The target is the MPN domain of eukaryotic translation initiation factor 3 subunit F from Bombyx mori.

Target sequence: VKVHPVVLFQIVDAYERRNADSHRVIGTLWGTSDKGVVEVTNCFCVPHKEHADQVEAELNYAMDVYELNRRVNSSESIVGWWATGNEVTNHSSVIHEYYSRECREPVHVTLDTSLAGGRMGLRAYVCVPLG

Starting minibinder sequence: NWREVDIIFVFFRSAMPLMKRALRRILEAIAADADSDEEEERAKERLGLRLEALIELISDDFPEENLEELREEHEEALPEAVAKGRKARARRAN

Computed backbone of the complex, before any changes:
């Protein structure tokens, strides 16, 4: 996965602007996917709650933002999603499935903003079919 | 089943204005949370730690000149962010 570093700054910005009630922040990754190479060029934050119905509503918001951006830049699309923290959970799998409806092989990026050991943890994942 | 994949950073000099803007937004967000002079000082420390962590993460793939530009932007923008945070604090205290 290729990542433009401005995306990291945007994720940190979203984290620092989070609601006090939110444990973590999630959002959409924007870019291109060509010959199996994903390039992440931009991102935006998506309102997030831990309830299944609320998660679907928040993803509809992401689709509305996507349609507005697509009118300006038709060469880029949703390529995945991001979350702050270092965990990949059952909720993460549910969210990933929603993004799979809009992107054939979405990527998932995690950015741990806790600064444990003085570092940010940056990881990327794909979901592998079980069969 | 999740599989971890490698991340490669892609840097273009033309992205510097966007990165500087994002940095200024981060500074404003952290400074706005401070409700006292003590919290303001902790916010300044946190701002420095955030910048250093971001630079460390990307440093192998960035020209040193461009990393220095980000440090200079932080230094230039910090007083403005703190001043905005003080205004926001005053408005909350009303």
């Amino acid at each position: 996965v290729k990542v433009h570093p401005v995306v990291l700054f945007q994720i940190v910005d979203a984290y620092e602007r989070r609601n006090a009630d939110s444990h973590r922040v999630i959002g959409t990754l924007w870019g291109t996917s060509d010959k199996g190479v994903v390039e992440v060029t931009n991102c935006f934050c998506v309102p997030h709650k831990e309830h299944a119905d609320q998660v679907e509503a928040e993803l509809n918001y992401a689709m509305d933002v996507y349609e507005l951006n697509r009118r300006v830049n038709s060469s880029e699309s949703i390529v995945g999603w991001w979350a702050t923290g270092n965990e990949v959970t059952n909720h993460s799998s549910v969210i990933h499935e929603y993004y799979s409806r809009e992107c054939r092989e979405p990527v998932h990026v995690t950015l741990d903003t806790s600064l444990a050991g003085g570092r940010m943890g940056l990881r990327a994942y794909v979901c592998v079919p079980l069969g | 089943n999740w599989r971890e994949v490698d991340i490669i950073f892609v840097f273009f000099r033309s992205a510097m204005p966007l990165m500087k803007r994002a940095l200024r937004r981060i500074l404003e967000a952290i400074a706005a949370d401070a409700d006292s002079d003590e919290e303001e000082e902790r916010a300044k420390e946190r701002l420095g730690l955030r910048l250093e962590a971001l630079i460390e993460l990307i440093s192998d793939d960035f020209p040193e000149e461009n990393l220095e530009e980000l440090r200079e932007e932080h230094e230039e923008a910090l007083p403005e962010a703190v001043a905005k945070g003080r205004k926001a604090r005053a408005r909350r205290a009303n």

All structures and binding effects described here are inferred by computation rather than observed in experiments.

Is arginine in place of Glu4, in the binder's first strand, an improvement over the starting design?

No, it is predicted to be on par. Glu4 forms a salt bridge with the target's Arg123 and lies against both that residue and Tyr125. Arginine keeps these neighbours but puts a positive charge beside Arg123, which suggests that the salt bridge contributes little. The starting design remains the reference, meaning the best design so far, from which each candidate is made.

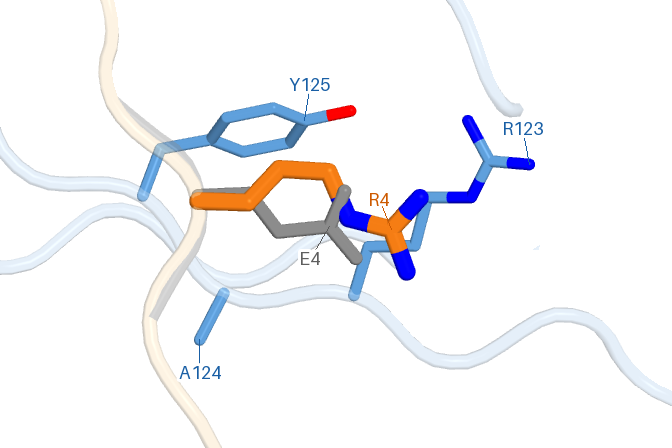
Arginine (orange) in place of the binder's Glu4 (gray), with the target's Arg123, Ala124 and Tyr125 in blue. The close-ups each come from a single predicted structure, whose polar contacts are dashed; a bond that most other predictions lack is treated as absent in the text.

Can I order the candidate with leucine in place of Ala88, in the binder's third helix, without worrying about losing binding?

Yes, binding is expected to hold steady. Neither side chain makes lasting contact with the target, so the extra hydrophobic surface presumably has nothing there to cover. The mutation is not kept.

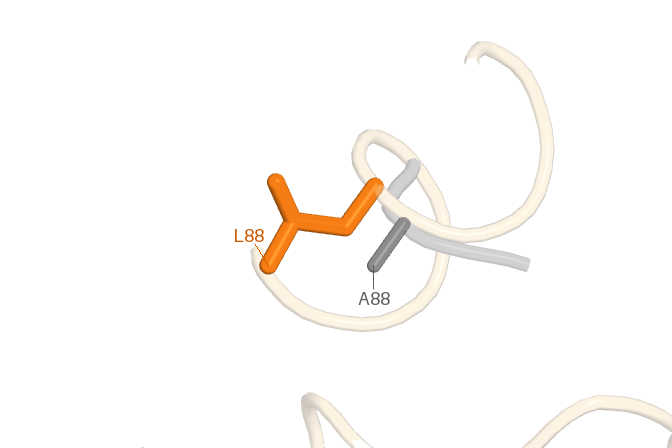
Leucine in place of the binder's Ala88, with no target residue near enough to be drawn.

Is the candidate with leucine in place of Trp2 and isoleucine in place of Asp6 worth pursuing?

Not for binding, which is predicted to be about the same. Trp2, in the binder's first strand, nestles among the target's Val88, Ser92, Ser93, His96, His108 and Tyr125 and hydrogen-bonds to Ser93. The smaller leucine retains only His96 and Tyr125 while adding Cys127. Binder position 6, in a loop, bonds to the target's Val1 through the backbone with either side chain. The contacts do not explain why losing the large ring costs so little. Neither mutation is retained.

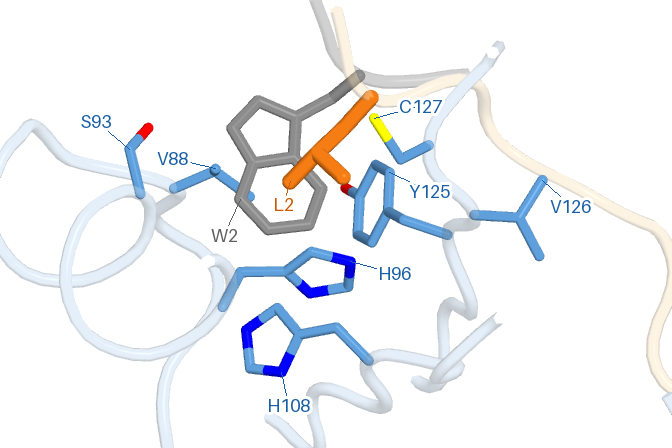
Leucine in place of the binder's Trp2, with target residues including Ser93, His96, Tyr125 and Cys127.

What is the predicted effect on binding of leucine in place of Glu4?

None. Leucine gives up the first strand's salt bridge but still rests against the target's Arg123 and Tyr125. Negative, positive and neutral side chains all fare alike here, so charge appears unimportant at this position. The reference keeps Glu4.

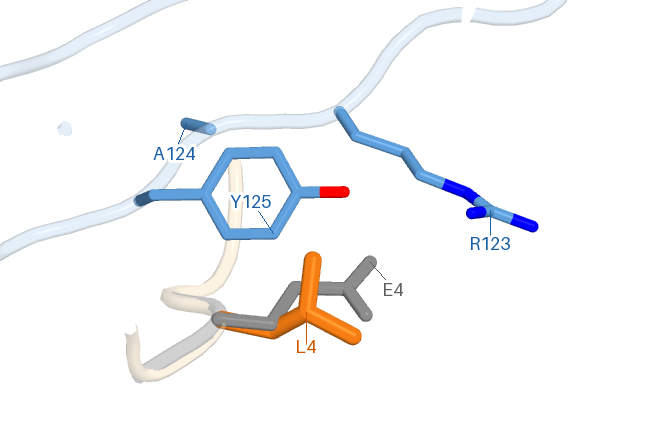
Leucine in place of the binder's Glu4, beside the target's Arg123, Ala124 and Tyr125.

Could you tell me whether methionine in place of Phe9, together with glutamine in place of Arg25, is likely to hurt the interaction?

Yes, the pair is predicted to hurt it. From the binder's second strand, Phe9 fits into a hydrophobic patch formed by the target's Val3, Pro5, Leu8 and Leu122, whereas the flexible methionine reaches only Leu8. In the first helix, glutamine keeps Arg25's backbone hydrogen bond with the target's Arg17 but loses the salt bridge to Asp13. Poorer filling of the patch is a plausible cause, though neither mutation is tested alone. Both are dropped.

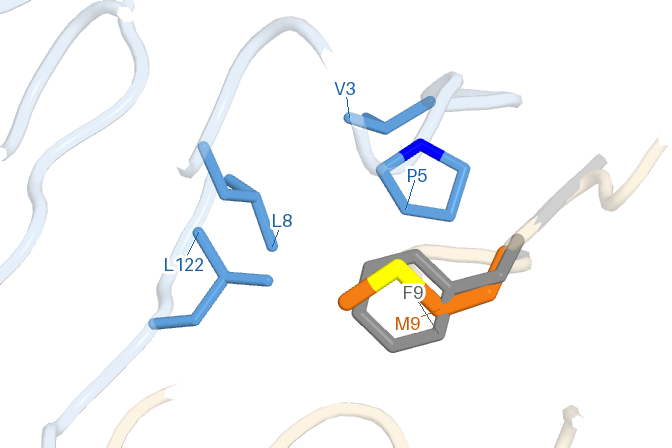
Methionine in place of the binder's Phe9, with the target's Val3, Pro5, Leu8 and Leu122.

What is the likely effect of tryptophan in place of Leu57, in the binder's second helix?

A loss in predicted binding. Leucine touches the target's Met120, and tryptophan extends to Leu8, Leu111, Gly121 and Leu122 as well. Contacts shift elsewhere, however: the binder's Phe9 leaves the target's Pro5, and the binder's Ala22 leaves the target's Phe9. The bulky ring may disturb the surrounding fit even as it touches more of the target. Leu57 stays.

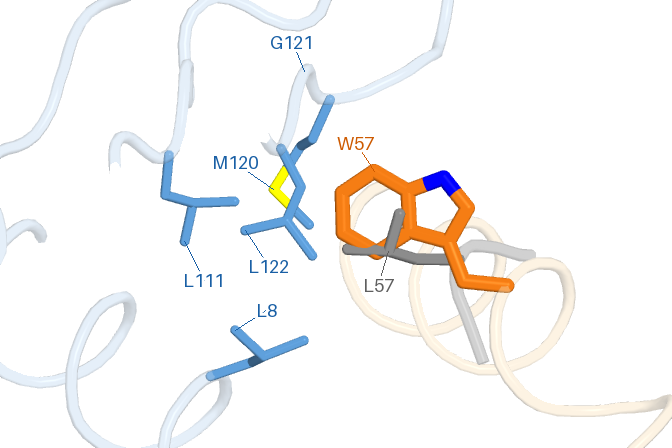
Tryptophan in place of the binder's Leu57, among the target's Leu8, Leu111, Met120, Gly121 and Leu122.

Is the candidate with arginine in place of Ile26 and glutamine in place of Phe62 an improvement over the reference?

No, it is computed to be a step backward. Ile26, in the binder's first helix, covers the target's Phe9, Val12 and Asp13. Arginine trades that cover for salt bridges with the target's Asp13 and Glu16, and comes near the like charge of Arg17. In a binder loop, Phe62 leans on the target's Pro5, which glutamine only grazes. The new salt bridges apparently cannot repay the lost hydrophobic contact, although the blame cannot be divided between the mutations. The reference stands.

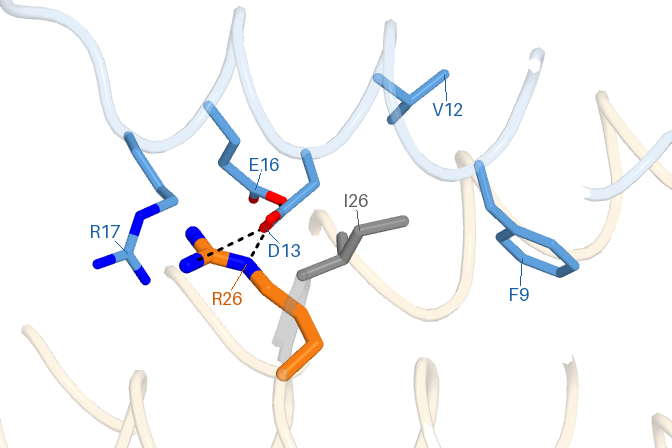
Arginine in place of the binder's Ile26, facing the target's Phe9, Val12, Asp13, Glu16 and Arg17.

Can I order methionine in place of Ile7, along with glutamine in place of Glu56, without fear of losing binding?

Yes, modelled binding holds steady. In the binder's second strand, methionine keeps isoleucine's contacts with the target's Val3, Leu122 and Ala124, and exchanges Arg123 for Val109. One hydrophobic side chain seems to stand in for the other. Binder position 56, in the second helix, merely brushes the target, at Arg119 before and Gly118 after. Neither mutation goes forward.

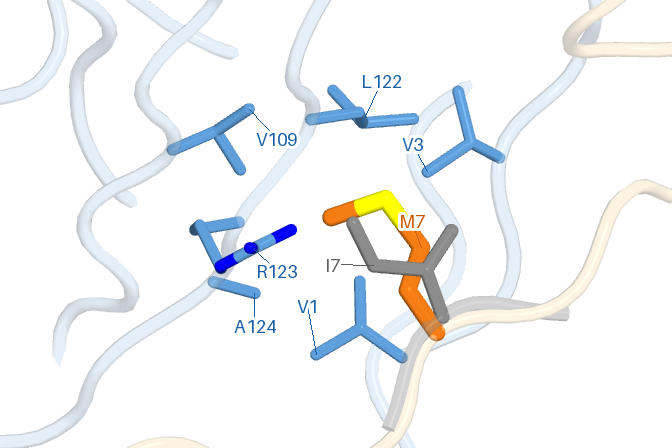
Methionine in place of the binder's Ile7, with target residues including Val3, Val109, Leu122 and Ala124.

Is asparagine in place of Asp6, combined with tyrosine in place of Ile30, worth pursuing?

Not for binding, as the prediction hardly moves. The binder's loop keeps its backbone hydrogen bond to the target's Val1. In the first helix, tyrosine lies against the target's Glu16, as isoleucine does, and adds a hydrogen bond to it. Meanwhile the binder's Arg46 loses its salbridge to that glutamate, so gain and loss may cancel. The reference is unchanged.

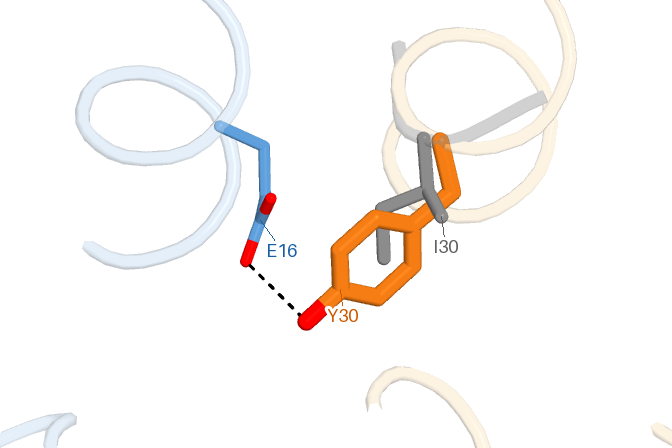
Tyrosine in place of the binder's Ile30, next to the target's Glu16.

Which verdict describes the binding consequence of isoleucine in place of Arg50, in the binder's second helix?

Improvement, and the predicted gain is large. Arginine forms a salt bridge with the target's Glu16 and touches Leu115. Isoleucine gives up both and settles against the target's Met120, while the binder's Ala53 gains contact with the target's Arg119. A likely reading is that this largely hydrophobic spot suits a compact, nonpolar side chain better than a long, charged one that is costly to draw out of water. This candidate becomes the reference.

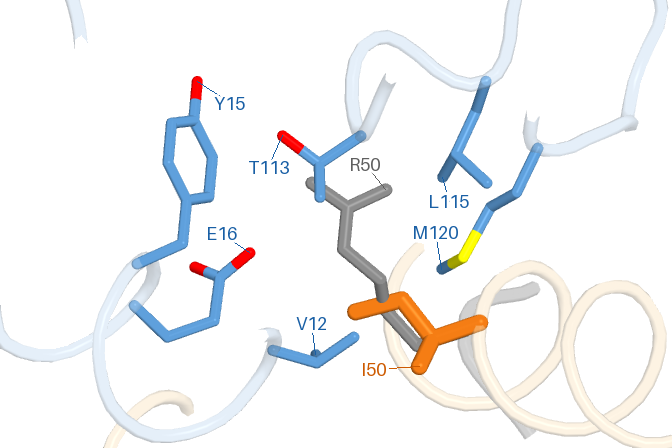
Isoleucine in place of the binder's Arg50, with target residues including Val12, Glu16, Leu115 and Met120.

Could you let me know whether leucine in place of Val5, with arginine in place of Ile8, is likely to hurt the interaction?

No, the pair is expected to help slightly. In the loop after the binder's first strand, leucine keeps valine's backbone hydrogen bond to the target's Ala124 and its contacts with Ala124 and Val126, and also reaches Val107 and Tyr125. Binder position 8, in the second strand, bonds to the backbone of the target's Val1 and Val3 either way. Leucine's longer reach may account for the gain, but no candidate separates the mutations. Both join Ile50 in the reference.

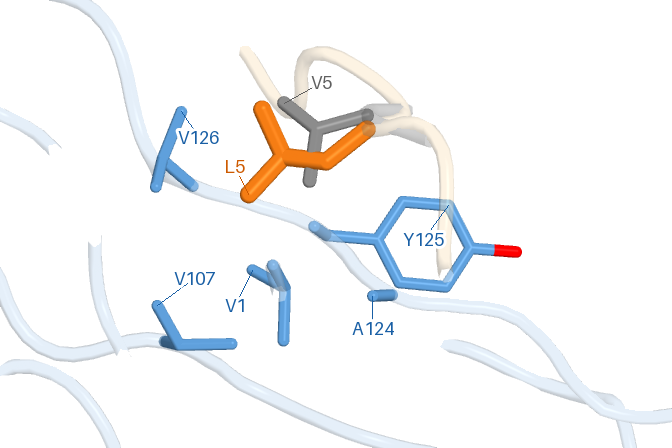
Leucine in place of the binder's Val5, with the target's Val1, Val107, Ala124, Tyr125 and Val126.

What is the likely effect of lysine in place of Asp33, in the binder's first helix?

A slight gain in predicted binding. Aspartate hardly reaches the target's Glu16 and shares its negative charge. Lysine forms a salt bridge with that glutamate and a hydrogen bond to its backbone. The complementary charge probably helps, perhaps tempered by the target's nearby Arg18. Lys33 is carried into the reference.

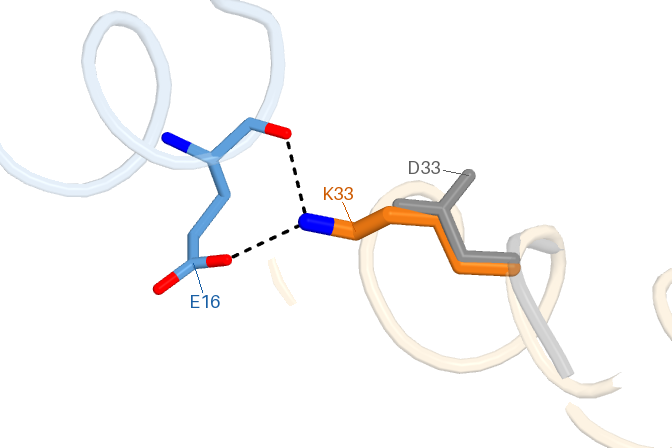
Lysine in place of the binder's Asp33, beside the target's Glu16.

Is glutamate in place of Ala15, also in the binder's first helix, an improvement over the reference?

No, it is computed to be on par. Alanine has no stable contact with the target, whereas glutamate touches the target's His4 and hydrogen-bonds to it. Such a bond may gain little over bonding to water, and the binder's Ile50 also loses contact with the target's Met120. Ala15 remains.

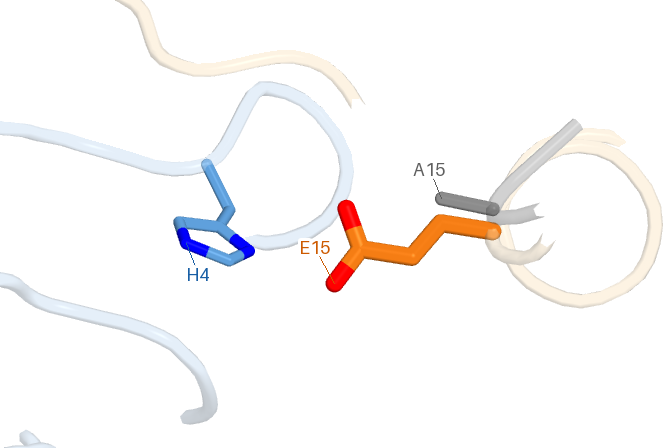
Glutamate in place of the binder's Ala15, near the target's His4.

Can I order isoleucine in place of Leu54, in the binder's second helix, without risking binding?

Yes, binding is predicted to stay much the same. Leucine sits against the target's Leu8, Phe9, Val12 and Met120, and its isomer keeps all but Val12. Matching size and hydrophobicity seem sufficient despite the different branching. The reference keeps Leu54.

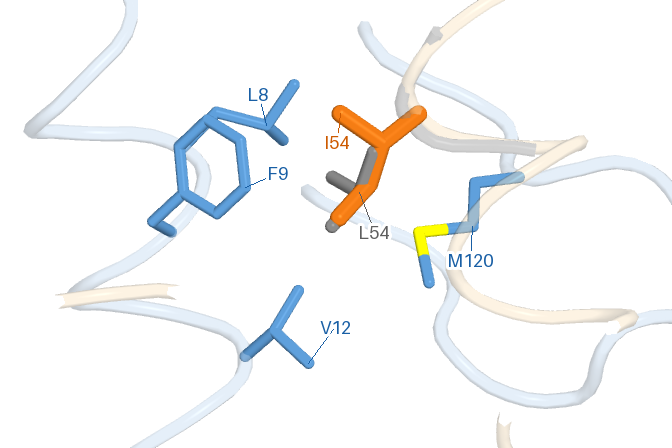
Isoleucine in place of the binder's Leu54, with the target's Leu8, Phe9, Val12 and Met120.

Is tryptophan in place of Arg25, in the binder's first helix, worth pursuing?

Not for binding, which is modelled as essentially unchanged. Tryptophan loses the salt bridge to the target's Asp13 and the close fit against Asp13 and Arg17, keeping only the backbone hydrogen bond with Arg17. The salt bridge therefore looks dispensable, which hints that replacing the binder's Phe9 is the costlier half of the earlier methionine and glutamine pair. The mutation is not adopted.

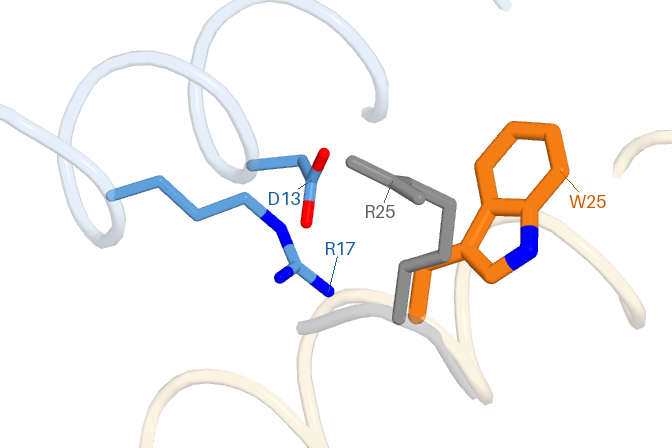
Tryptophan in place of the binder's Arg25, with the target's Asp13 and Arg17.

The best design overall has leucine in place of Val5, arginine in place of Ile8, lysine in place of Asp33 and isoleucine in place of Arg50. It is predicted to bind far better than the start, and its interface is modelled with confidence.

Final sequence: NWRELDIRFVFFRSAMPLMKRALRRILEAIAAKADSDEEEERAKERLGLILEALIELISDDFPEENLEELREEHEEALPEAVAKGRKARARRAN

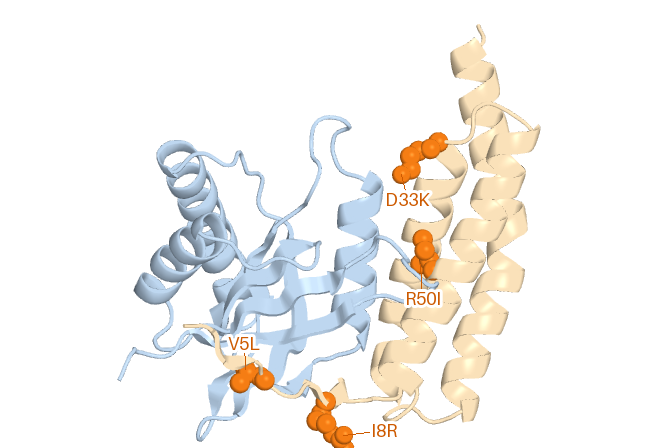
The whole final complex, with the target in pale blue, the binder in pale orange and the side chains that differ from the start as orange spheres.

The predictions favor a binder whose strands pair with the target's backbone at Val1 and Val3 and at Ala124, Val126 and Val128, supported by well-fitted hydrophobic side chains. The clearest preference is for a compact, nonpolar residue at binder position 50, against the target's Met120. The binder's Phe9, Ile26 and Phe62 appear worth keeping over the target's hydrophobic face around Pro5, Leu8, Phe9 and Val12, although each is changed only in a pair. Binder positions 7 and 54 accept similar hydrophobic residues. Smaller gains come from Leu5 and Arg8 together, and from a positive side chain at position 33 facing the target's Glu16.

The predictions disfavor arginine at binder position 50, a bulky ring at 57, and polar replacements at 26 and 62 together. They are largely indifferent to the salt bridges at positions 4 and 25 and to added hydrogen bonds at 15 and 30, so hydrophobic fit appears to matter more to this target than extra polar contacts.